# Reading an antibody interface on an MTH1187 family thiamine-binding protein

A lysine on one of the target's helices lies where the two chains of an antibody Fv meet, with heavy-chain tryptophans against it and a light-chain loop hydrogen-bonded to it. The target is a bacterial thiamine-binding protein of the MTH1187 family.

Target sequence: MALLAISVAPGGTGSTSVSEYVAKAIKVATEDGRVKVELGPMFSTLEGEFEDVWEVARKMHLALVEAGAPRIATSIKIDDRRDKESTIESKMSALNSRL

Starting Fv: VH: EVQLVQSGPELKKPGASVKVSCKASGYNFITNTMNWVRQAPGQGLEWMGWIIPLMGYPTYADDFKGRFVFSLDTSVSTAYLQISSLKAEDTAVYYCERVNAEHNWGQGTLVTVSS VL: DIQVTQSPSSLSASVGDRVTITCITSTDINGKLNWYQQKPGKVPKLLISGTTYLQPGVPSRFSGSGSGTDFTLTISSLQPEDVATYYCLQTSSDISTFGQGTKVEIK

Predicted complex (target, then binder):
């Protein structure tokens, strides 16, 4: 099980707000259905198998491409614990302490 | 453990308004998205739109822009669908759906509009 | 809005038959297609997300395939409990769209 924190941000958006682009990425992640998604004010957290969280993160980035963002900044942090199960609940305080 | 409990059936006349509630429990309401879906009697599913509680933005499908309003009361983990100027064609079951890895559905609220 | 055309609108098949339901979208949706089952009198249930991802607890006789604009739900061996209406949902844009549904019955 892995936890992946992701933040996607468009650059040079002109008239489209950052919130609108982020909402599109969130919809892609939640409708994909293979990972648990927890929204946060700075980062969203994906919980699932390692390959699944990577694939969903890739789709979130590409959602901004599909929406026409001319430049995209994406930050990703992964906690891939293979000796004990990780969950969003067990890692939420660590992510919040970095904000 | 995740539950979405909707308000009971409504019988309304054309031109009235209705407010359907969807009370969520068993998950973090603010950090999850909520869809609204309707189904007229004997008909297929229609995706109405969605709302992200954390961001506060409703998005509506084209056929549901105008008379249909999504809102929230985060203090009681409840989503609302308000329909104004009711028409006979608004007669349907209205569902809320929490969308994540687990798709959880409310039981549906029948709204009947008849003169 | 992205248009979704689902076919057939209904079908009748025998237990054990292979059943195929198709959805065609007006534009490439990059595999963002879900399949739902609604048994009579029940709420809808997600079967398959992202074209091919079988949801936990869904029988392995259900499978999804497709790419671009053409997508298929397959039931490899129809069972009596599979009597339902099936819907595809495109999720590619900020507006999702259901197909019209396919009613599956046993002969």
């Amino acid at each position: 099980m892995a936890l992946l924190a992701i933040s996607v941000a468009p650059g040079g958006t002109g008239s489209t707000s950052v919130s609108e682009y982020v909402a599109k990425a969130i919809k892609v992640a939640t409708e994909d259905g293979r990972v648990k998604v927890e929204l946060g004010p700075m980062f969203s957290t994906l919980e699932g198998e390692f390959e699944d969280v990577w694939e969903v993160a890739r789709k979130m980035h590409l959602a901004l491409v599909e929406a026409g963002a001319p430049r995209i900044a994406t930050s990703i942090k992964i906690d891939d614990r293979r000796d004990k199960e990780s969950t969003i609940e067990s890692k939420m305080s660590a992510l919040n302490s970095r904000l | 453990e995740v539950q979405l409990v909707q308000s009971g059936p409504e019988l309304k006349k054309p031109g009235a308004s209705v407010k359907v509630s969807c009370k969520a429990s068993g998950y973090n309401f603010i950090t999850n998205t909520m869809n609204w879906v309707r189904q007229a009697p004997g008909q297929g599913l229609e995706w109405m739109g969605w709302i992200i509680p954390l961001m506060g933005y409703p998005t509506y499908a084209d056929d549901f822009k105008g008379r249909f309003v999504f809102s929230l009361d985060t203090s009681v983990s409840t989503a609302y669908l308000q329909i104004s100027s009711l028409k006979a064609e608004d007669t349907a079951v209205y569902y809320c759906e929490r969308v994540n890895a687990e798709h959880n559905w409310g039981q549906g609220t029948l709204v009947t509009v008849s003169s | 809005d992205i248009q979704v055309t689902q076919s057939p609108s209904s079908l009748s098949a025998s237990v054990g038959d292979r059943v195929t339901i198709t959805c065609i979208t007006s534009t490439d949706i990059n595999g963002k297609l879900n399949w739902y089952q609604q048994k009579p009198g029940k709420v809808p249930k997600l079967l398959i997300s992202g074209t091919t991802y079988l949801q936990p607890g869904v029988p392995s006789r259900f499978s999804g395939s497709g790419s671009g604009t053409d997508f298929t739900l397959t039931i490899s061996s129809l069972q009596p409990e599979d009597v339902a209406t099936y819907y595809c949902l495109q999720t590619s844009s900020d507006i999702s769209t259901f197909g019209q549904g396919t009613k599956v019955e046993i002969k």

Every structure and binding effect described here comes from computation, not measurement. Numbering runs sequentially along each chain. Antibody residues carry HC (heavy chain) or LC (light chain), and unprefixed residues belong to the target.

The lysine is Lys27, which shares its helix with Ala23, Ile26 and Glu31. The heavy chain also reaches the strand and loop from Lys36 to Gly40, while the light chain meets Asp32, Arg34 and Glu66. Each candidate is compared with the parent sequence, the best design up to that point.

## HC T33I/I52V and LC D94A/I95W

What follows from these nonpolar replacements? Predicted affinity falls sharply. HC Ile52 rests against Ala23 and Ile26, which the shorter valine fails to reach. LC Ala94 gives up a salt bridge to Lys24. HC Ile33 gains contact with Thr30, but LC Trp95 only grazes Lys27, so the losses probably outweigh the new packing.

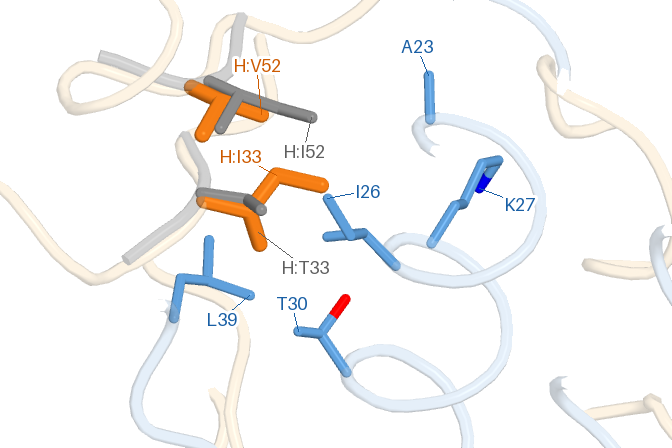
HC T33I/I52V near target Ala23, Ile26, Thr30 and Leu39, with old side chains gray, new ones orange and target residues blue. Here and below, any dashes link polar atoms that lie close in one sampled model; the text follows the consensus of the predictions, so the two can differ.

## HC Y57N/N100Y and LC S96G

How does the complex respond to changes in HC CDR2 and both CDR3 loops? They are predicted to be severely damaging. In the parent sequence, HC Asn100 hydrogen-bonds to the Val37 backbone and LC Ser96 to Lys27, while HC Tyr57 has no lasting contact. The candidate cannot be placed reliably on the target, so blaming those bonds is conjecture.

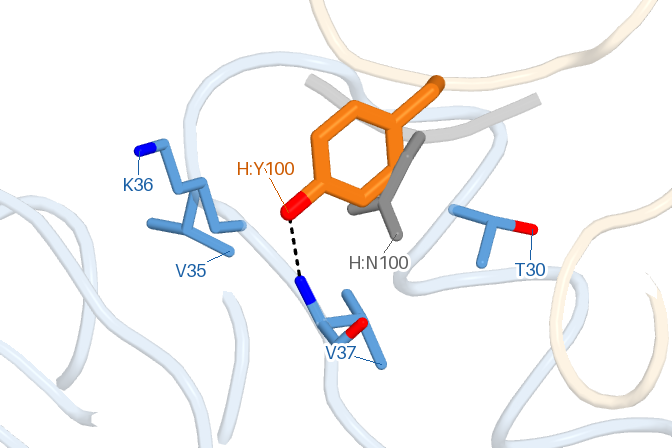
HC N100Y with target Thr30, Val35, Lys36 and Val37.

## HC I52P/L54M and LC S96D

What does an acid near Lys27 do alongside a reshaped HC CDR2? The modelled interface deteriorates greatly. LC Asp96 forms a salt bridge with Lys27 but also approaches the negative Glu31. HC Pro52 abandons Ala23 and Ile26, and the longer reach of HC Met54 to Pro41 evidently does not compensate.

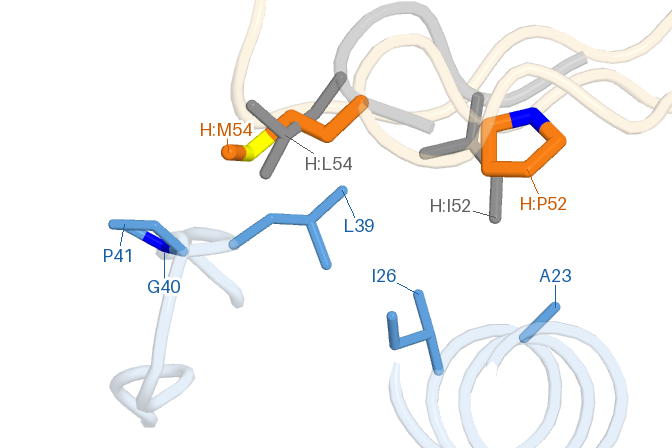
HC I52P/L54M with target Ala23, Ile26, Leu39 and Pro41.

## HC Y57L/A101G and LC S49Q/L89G

Where do two glycines, a leucine and a glutamine lead? The candidate is predicted to bind more weakly. HC Gly101 trades packing against Val35 and Lys36 for a backbone bond to Thr30, and LC Gly89 loses a faint contact with Glu31. LC Gln49 shifts a hydrogen bond from the Asp32 backbone to that of Glu31, while HC Leu57 finds Ser19. Removing side chains may leave the interface underfilled.

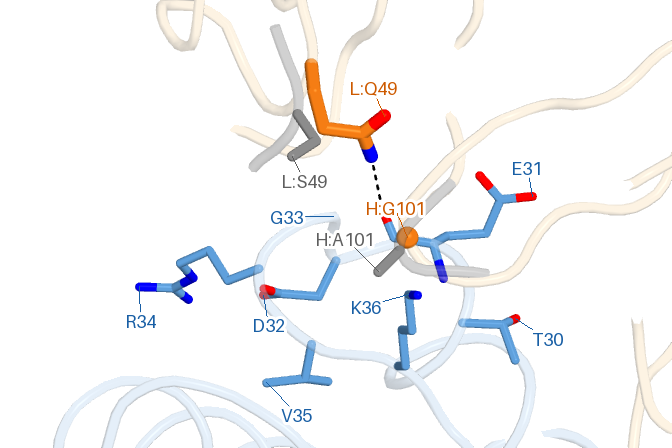
LC S49Q and HC A101G along target Thr30 to Lys36.

## HC T31S/A101V/H103R

What if HC CDR1 loses a methyl group while HC CDR3 grows? Predicted affinity rises, and this becomes the parent sequence. HC Arg103 makes a salt bridge and a backbone-directed hydrogen bond with Glu31, which histidine merely brushed. HC Val101 extends the packing to Arg34, and HC Ser31 preserves the backbone pairing with Leu39. Their individual shares cannot be separated.

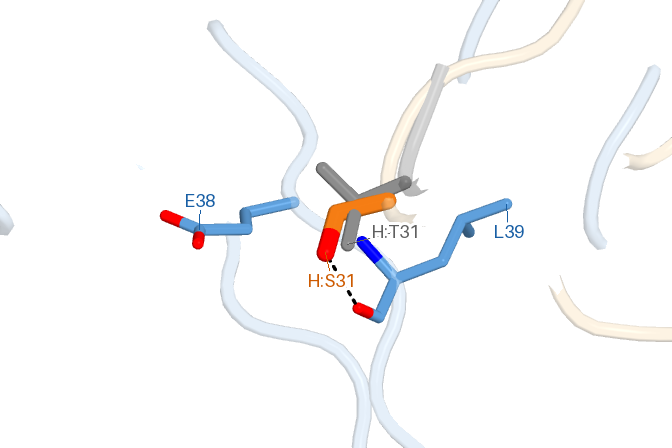
HC T31S beside target Glu38 and Leu39.

## HC M55I/Y57H/E102P

Do substitutions at the margins matter? These are predicted to stabilize the complex and are carried forward. Direct contacts do not explain it: HC Ile55 and HC His57 let go of Ser19 and Ala23, and HC Pro102 has no steady partner. Elsewhere, HC Asn32 bonds to Glu38 and HC Ile52 regains Ile26, so the loops may settle more favorably.

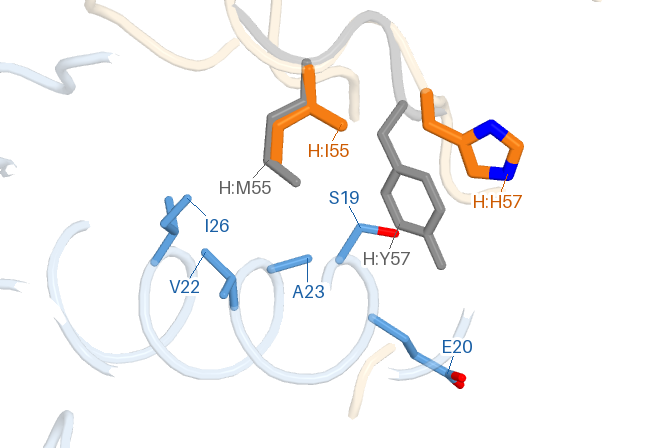
HC M55I/Y57H near target Ser19, Glu20, Ala23 and Ile26.

## HC S31K/L54F/I55A and LC S96Y

How do larger side chains fare at established contacts? Predicted affinity falls. HC Lys31 pairs with Glu38, HC Phe54 reaches Pro41, and HC Ala55 stays uninvolved. However, LC Tyr96 bonds to Glu31 instead of Lys27, and LC Thr91 also loses its bond to Lys27. The ring may crowd the lysine's surroundings.

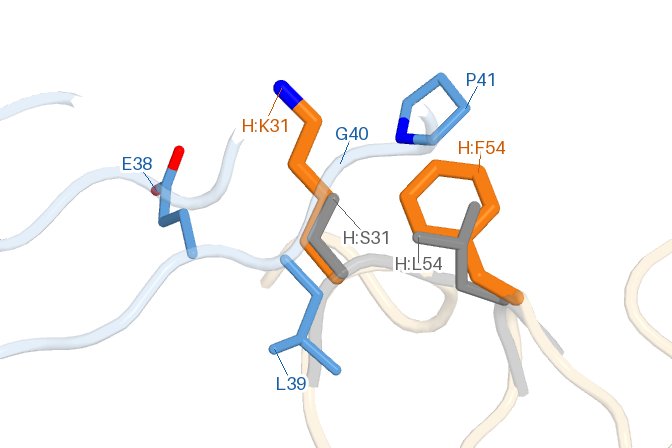
HC S31K/L54F beside target Glu38 to Pro41.

## HC N100Y and LC S49K/Y53T

What comes of replacing residues that face the stretch from Asp32 to Val37? The set is predicted to destabilize the complex severely. The original side chains hydrogen-bond to the Val37 backbone, the Asp32 backbone and Arg34, respectively. No dependable arrangement emerges, just as with the earlier HC N100Y candidate, which casts suspicion on that tyrosine without isolating it.

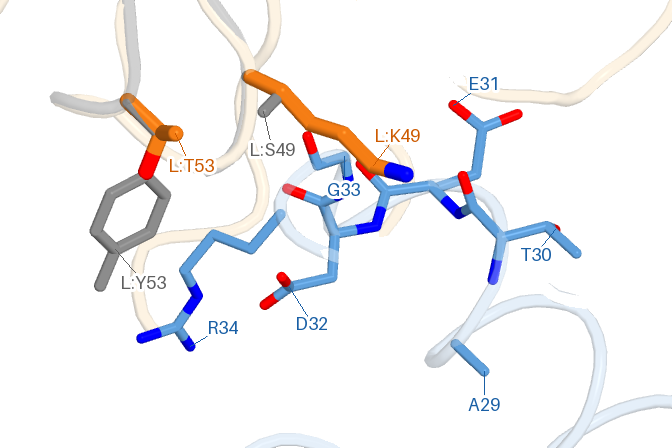
LC S49K/Y53T, overlaid on the parent's pose, near target Glu31 to Arg34.

## HC P58I and LC G31D/Y53H/I95V

What happens when the substitutions include an acid in LC CDR1? The modelled interface improves, giving a new parent sequence. LC Asp31 forms a salt bridge with Lys59 where glycine offered nothing, despite lying near target Asp32. LC His53 retains tyrosine's hydrogen bonding and packing with Arg34. HC Ile58 stays off the target and LC Val95 only skims Lys27, so any contribution from them is probably indirect.

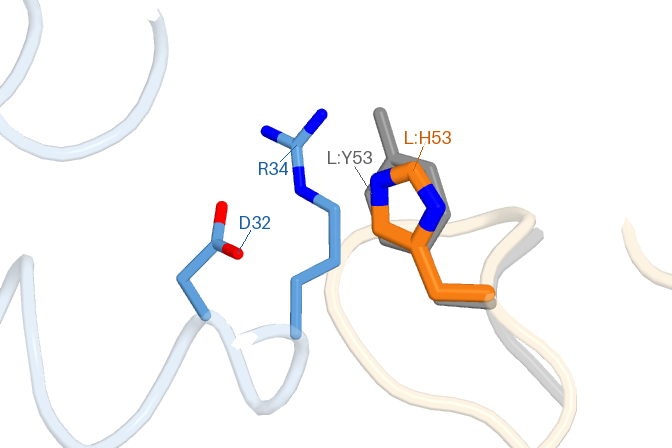
LC Y53H with target Asp32 and Arg34.

## HC L54F/R103S and LC D31N

What is the effect of removing two charges and adding a ring? This candidate is predicted to bind more weakly. HC Ser103 loses the salt bridge to Glu31, and LC Asn31 the one to Lys59. HC Phe54 again adds Pro41 to leucine's contacts. The lost charge pairs, the bulkier ring or both could be responsible.

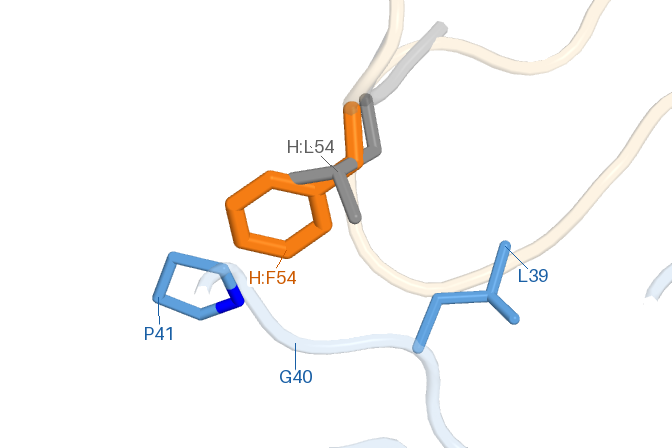
HC L54F against target Leu39, Gly40 and Pro41.

## HC R103S and LC H53F/S92A

How does HC R103S behave in different company? It is predicted to be tolerated, with little overall change, and the parent sequence stays. The Glu31 salt bridge goes, LC Phe53 touches Arg34 without a hydrogen bond, and LC Ala92 leaves Lys24. A new backbone bond between LC Gly50 and Asp32 may compensate. HC Arg103 thus appears dispensable in this setting.

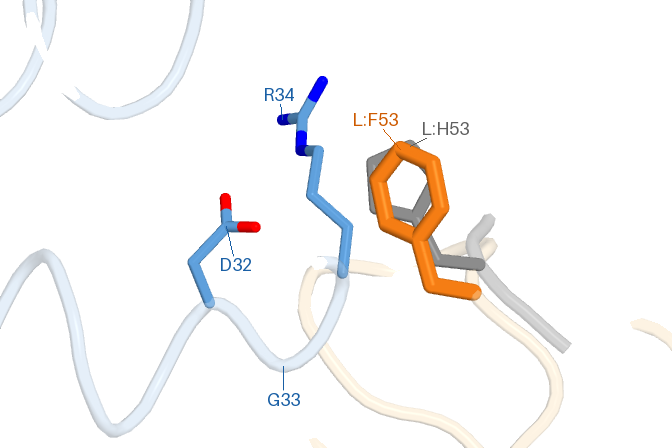
LC H53F near target Asp32, Gly33 and Arg34.

## HC S31V/N100I and LC H53W

What results from exchanging polar contacts for hydrophobic ones? Predicted affinity drops steeply. HC Ile100 nestles among Thr30, Val37 and Leu39, but its side chain cannot bond to the Val37 backbone. HC Val31 loses hydrogen bonding to Leu39, as LC Trp53 does to Arg34. Exposed backbone generally needs polar partners, which may be why packing is a poor substitute here.

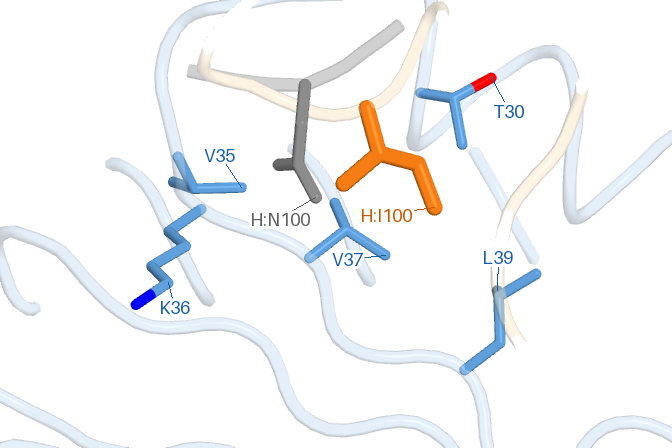
HC N100I among target Thr30, Val37 and Leu39.

## LC K32R/S49T/D94E

Do conservative substitutions shift the balance? Predicted affinity is essentially unchanged, so they are not kept. LC Arg32 maintains the Glu66 salt bridge, though near the positive Lys24. LC Thr49 still bonds to the Asp32 backbone, and LC Glu94 to Lys27 through its own backbone. The bridge from LC Asp31 to Lys59 disappears at no evident net cost.

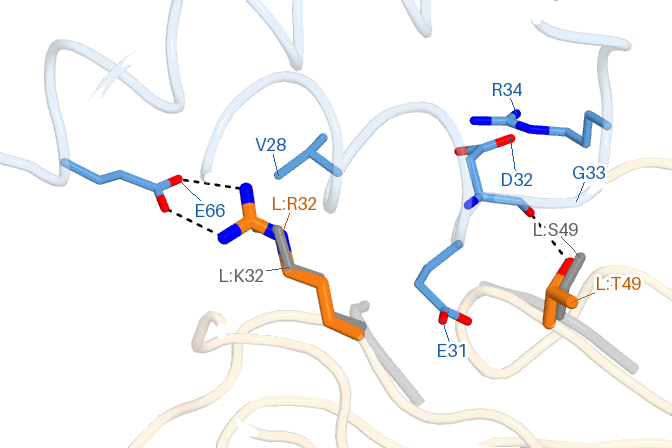
LC K32R/S49T with target Val28, Asp32, Gly33 and Glu66.

## HC N28F/S31G and LC G50R

What does an arginine in LC CDR2 bring, together with an altered HC CDR1? The modelled interface deteriorates. LC Arg50 pairs with Asp32 but sits near the positive Arg34 and Lys59, and LC Asp31 loses its salt bridge. HC Gly31 keeps only its backbone pairing with Leu39, while HC Phe28 leans on Glu38. Repulsion and thinner packing are both plausible causes.

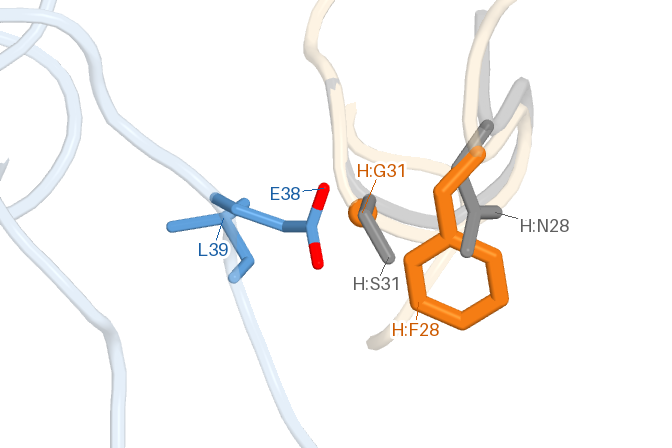
HC N28F/S31G beside target Glu38 and Leu39.

## HC W50F and LC T91V/D94E

Does ring size matter beside Lys27? The set is predicted to be tolerated without gain, leaving the parent sequence in place. HC Phe50 holds Lys27 but releases Ala23 and Ile26, perhaps offset by HC Ile55 meeting Ala23. LC Val91 and LC Glu94 reproduce their predecessors' contacts with Glu31 and Lys27.

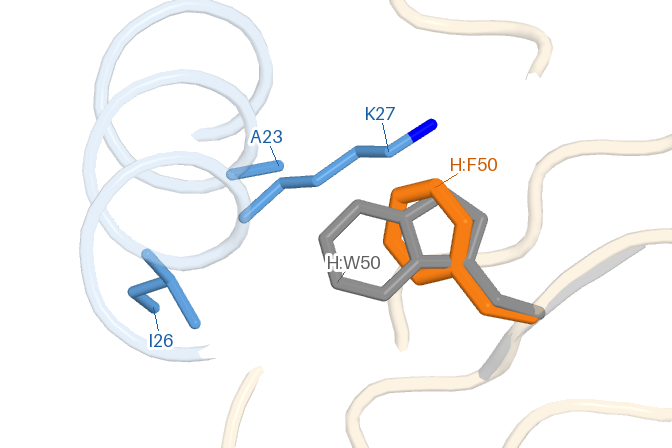
HC W50F with target Ala23, Ile26 and Lys27.

## HC L54S and LC K32F/S49H/S96E

What if side-chain character changes across the site? The candidate is predicted to bind far more weakly. HC Ser54 surrenders most of leucine's packing, and LC Phe32 swaps the Glu66 salt bridge for contact with Val28 and Lys59. LC His49 reaches Arg34 as LC His53 loses it. LC Glu96 pairs with Lys27 but, like aspartate, brings negative charge near Glu31.

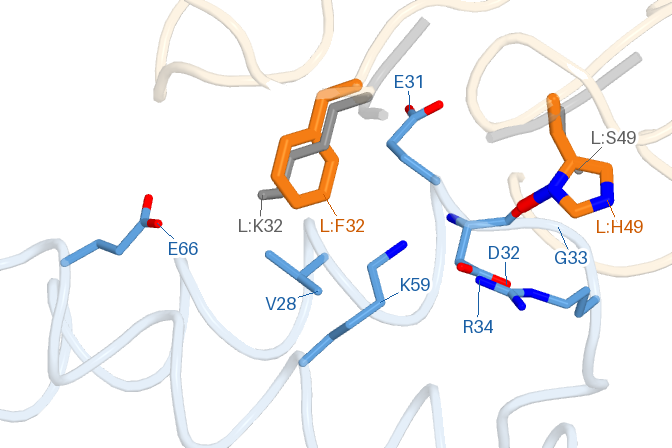
LC K32F/S49H with target Val28, Asp32, Arg34, Lys59 and Glu66.

## LC D31S/N34D/S92N/D94L

How does redistributing the light chain's acids play out? Predicted affinity holds about level, and the parent sequence remains. LC Ser31 and LC Asn92 lose Lys59 and Lys24, while LC Asp34 replaces a hydrogen bond to Glu31 with a like-charge approach. LC Leu94 spreads over Glu20, Ala23 and Lys24, possibly repaying those losses.

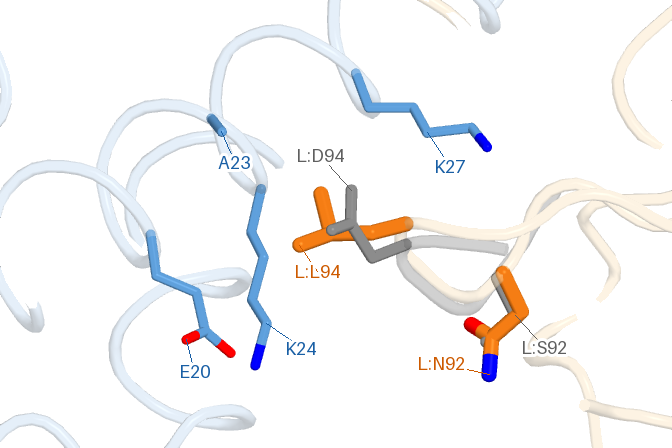
LC S92N/D94L near target Glu20, Ala23, Lys24 and Lys27.

## HC I52F and LC S49D/S96D

What do a phenylalanine and two aspartates produce? They are predicted to be highly damaging. LC Asp49 loses serine's bond to the Asp32 backbone and faces that residue's negative charge. LC Asp96 again meets both Lys27 and Glu31. HC Phe52 shifts from Ala23 toward Leu39, which HC Leu54 loses, suggesting competition for space.

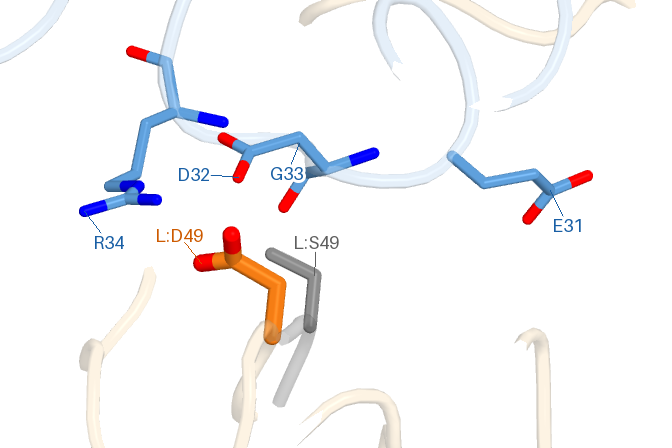
LC S49D beside target Glu31 to Arg34.

## The resulting design and the target's preferences

The best design combines HC T31S/M55I/Y57H/P58I/A101V/E102P/H103R with LC G31D/Y53H/I95V. It is predicted to bind far more tightly than the starting Fv, through a confidently modelled interface.

Final Fv: VH: EVQLVQSGPELKKPGASVKVSCKASGYNFISNTMNWVRQAPGQGLEWMGWIIPLIGHITYADDFKGRFVFSLDTSVSTAYLQISSLKAEDTAVYYCERVNVPRNWGQGTLVTVSS VL: DIQVTQSPSSLSASVGDRVTITCITSTDINDKLNWYQQKPGKVPKLLISGTTHLQPGVPSRFSGSGSGTDFTLTISSLQPEDVATYYCLQTSSDVSTFGQGTKVEIK

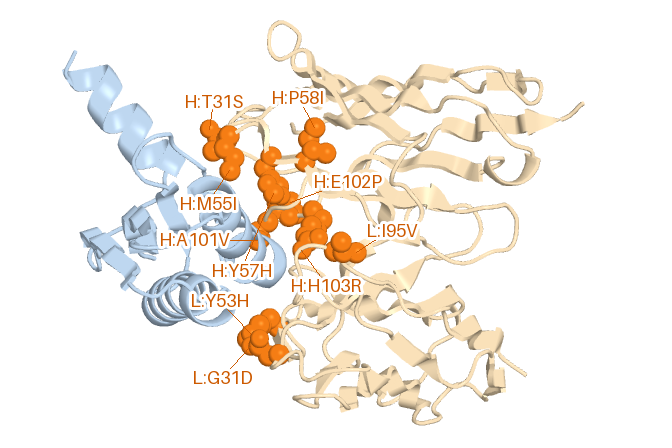
The whole final complex, with the target pale blue, the antibody pale orange and side chains that differ from the start as orange spheres.

Because substitutions always come in groups, preferences at single positions are inferences. The predictions favor compact polar side chains facing the target's backbone: HC Ser31 at Leu39, HC Asn100 at Val37, and serine or threonine at LC position 49 by Asp32. Around Lys27 they favor the small, neutral LC Ser96 and an aromatic ring at HC position 50. Branched aliphatic residues suit the nonpolar contacts, with HC Ile52 on Ala23 and Ile26, HC Leu54 on Leu39 and Gly40, and HC Val101 on Val35 and Lys36.

The predictions also favor a positive charge at LC position 32 for Glu66 and a modest ring at LC position 53 for Arg34. The salt bridges from HC Arg103 and LC Asp31 accompany gains but appear replaceable. The results argue against replacing HC Ile52, HC Leu54, HC Asn100 or LC Ser96, and against bulk or charge at LC position 49. On this surface of mixed charges, weigh each new salt bridge against the like charges beside it and the hydrogen bonds it displaces.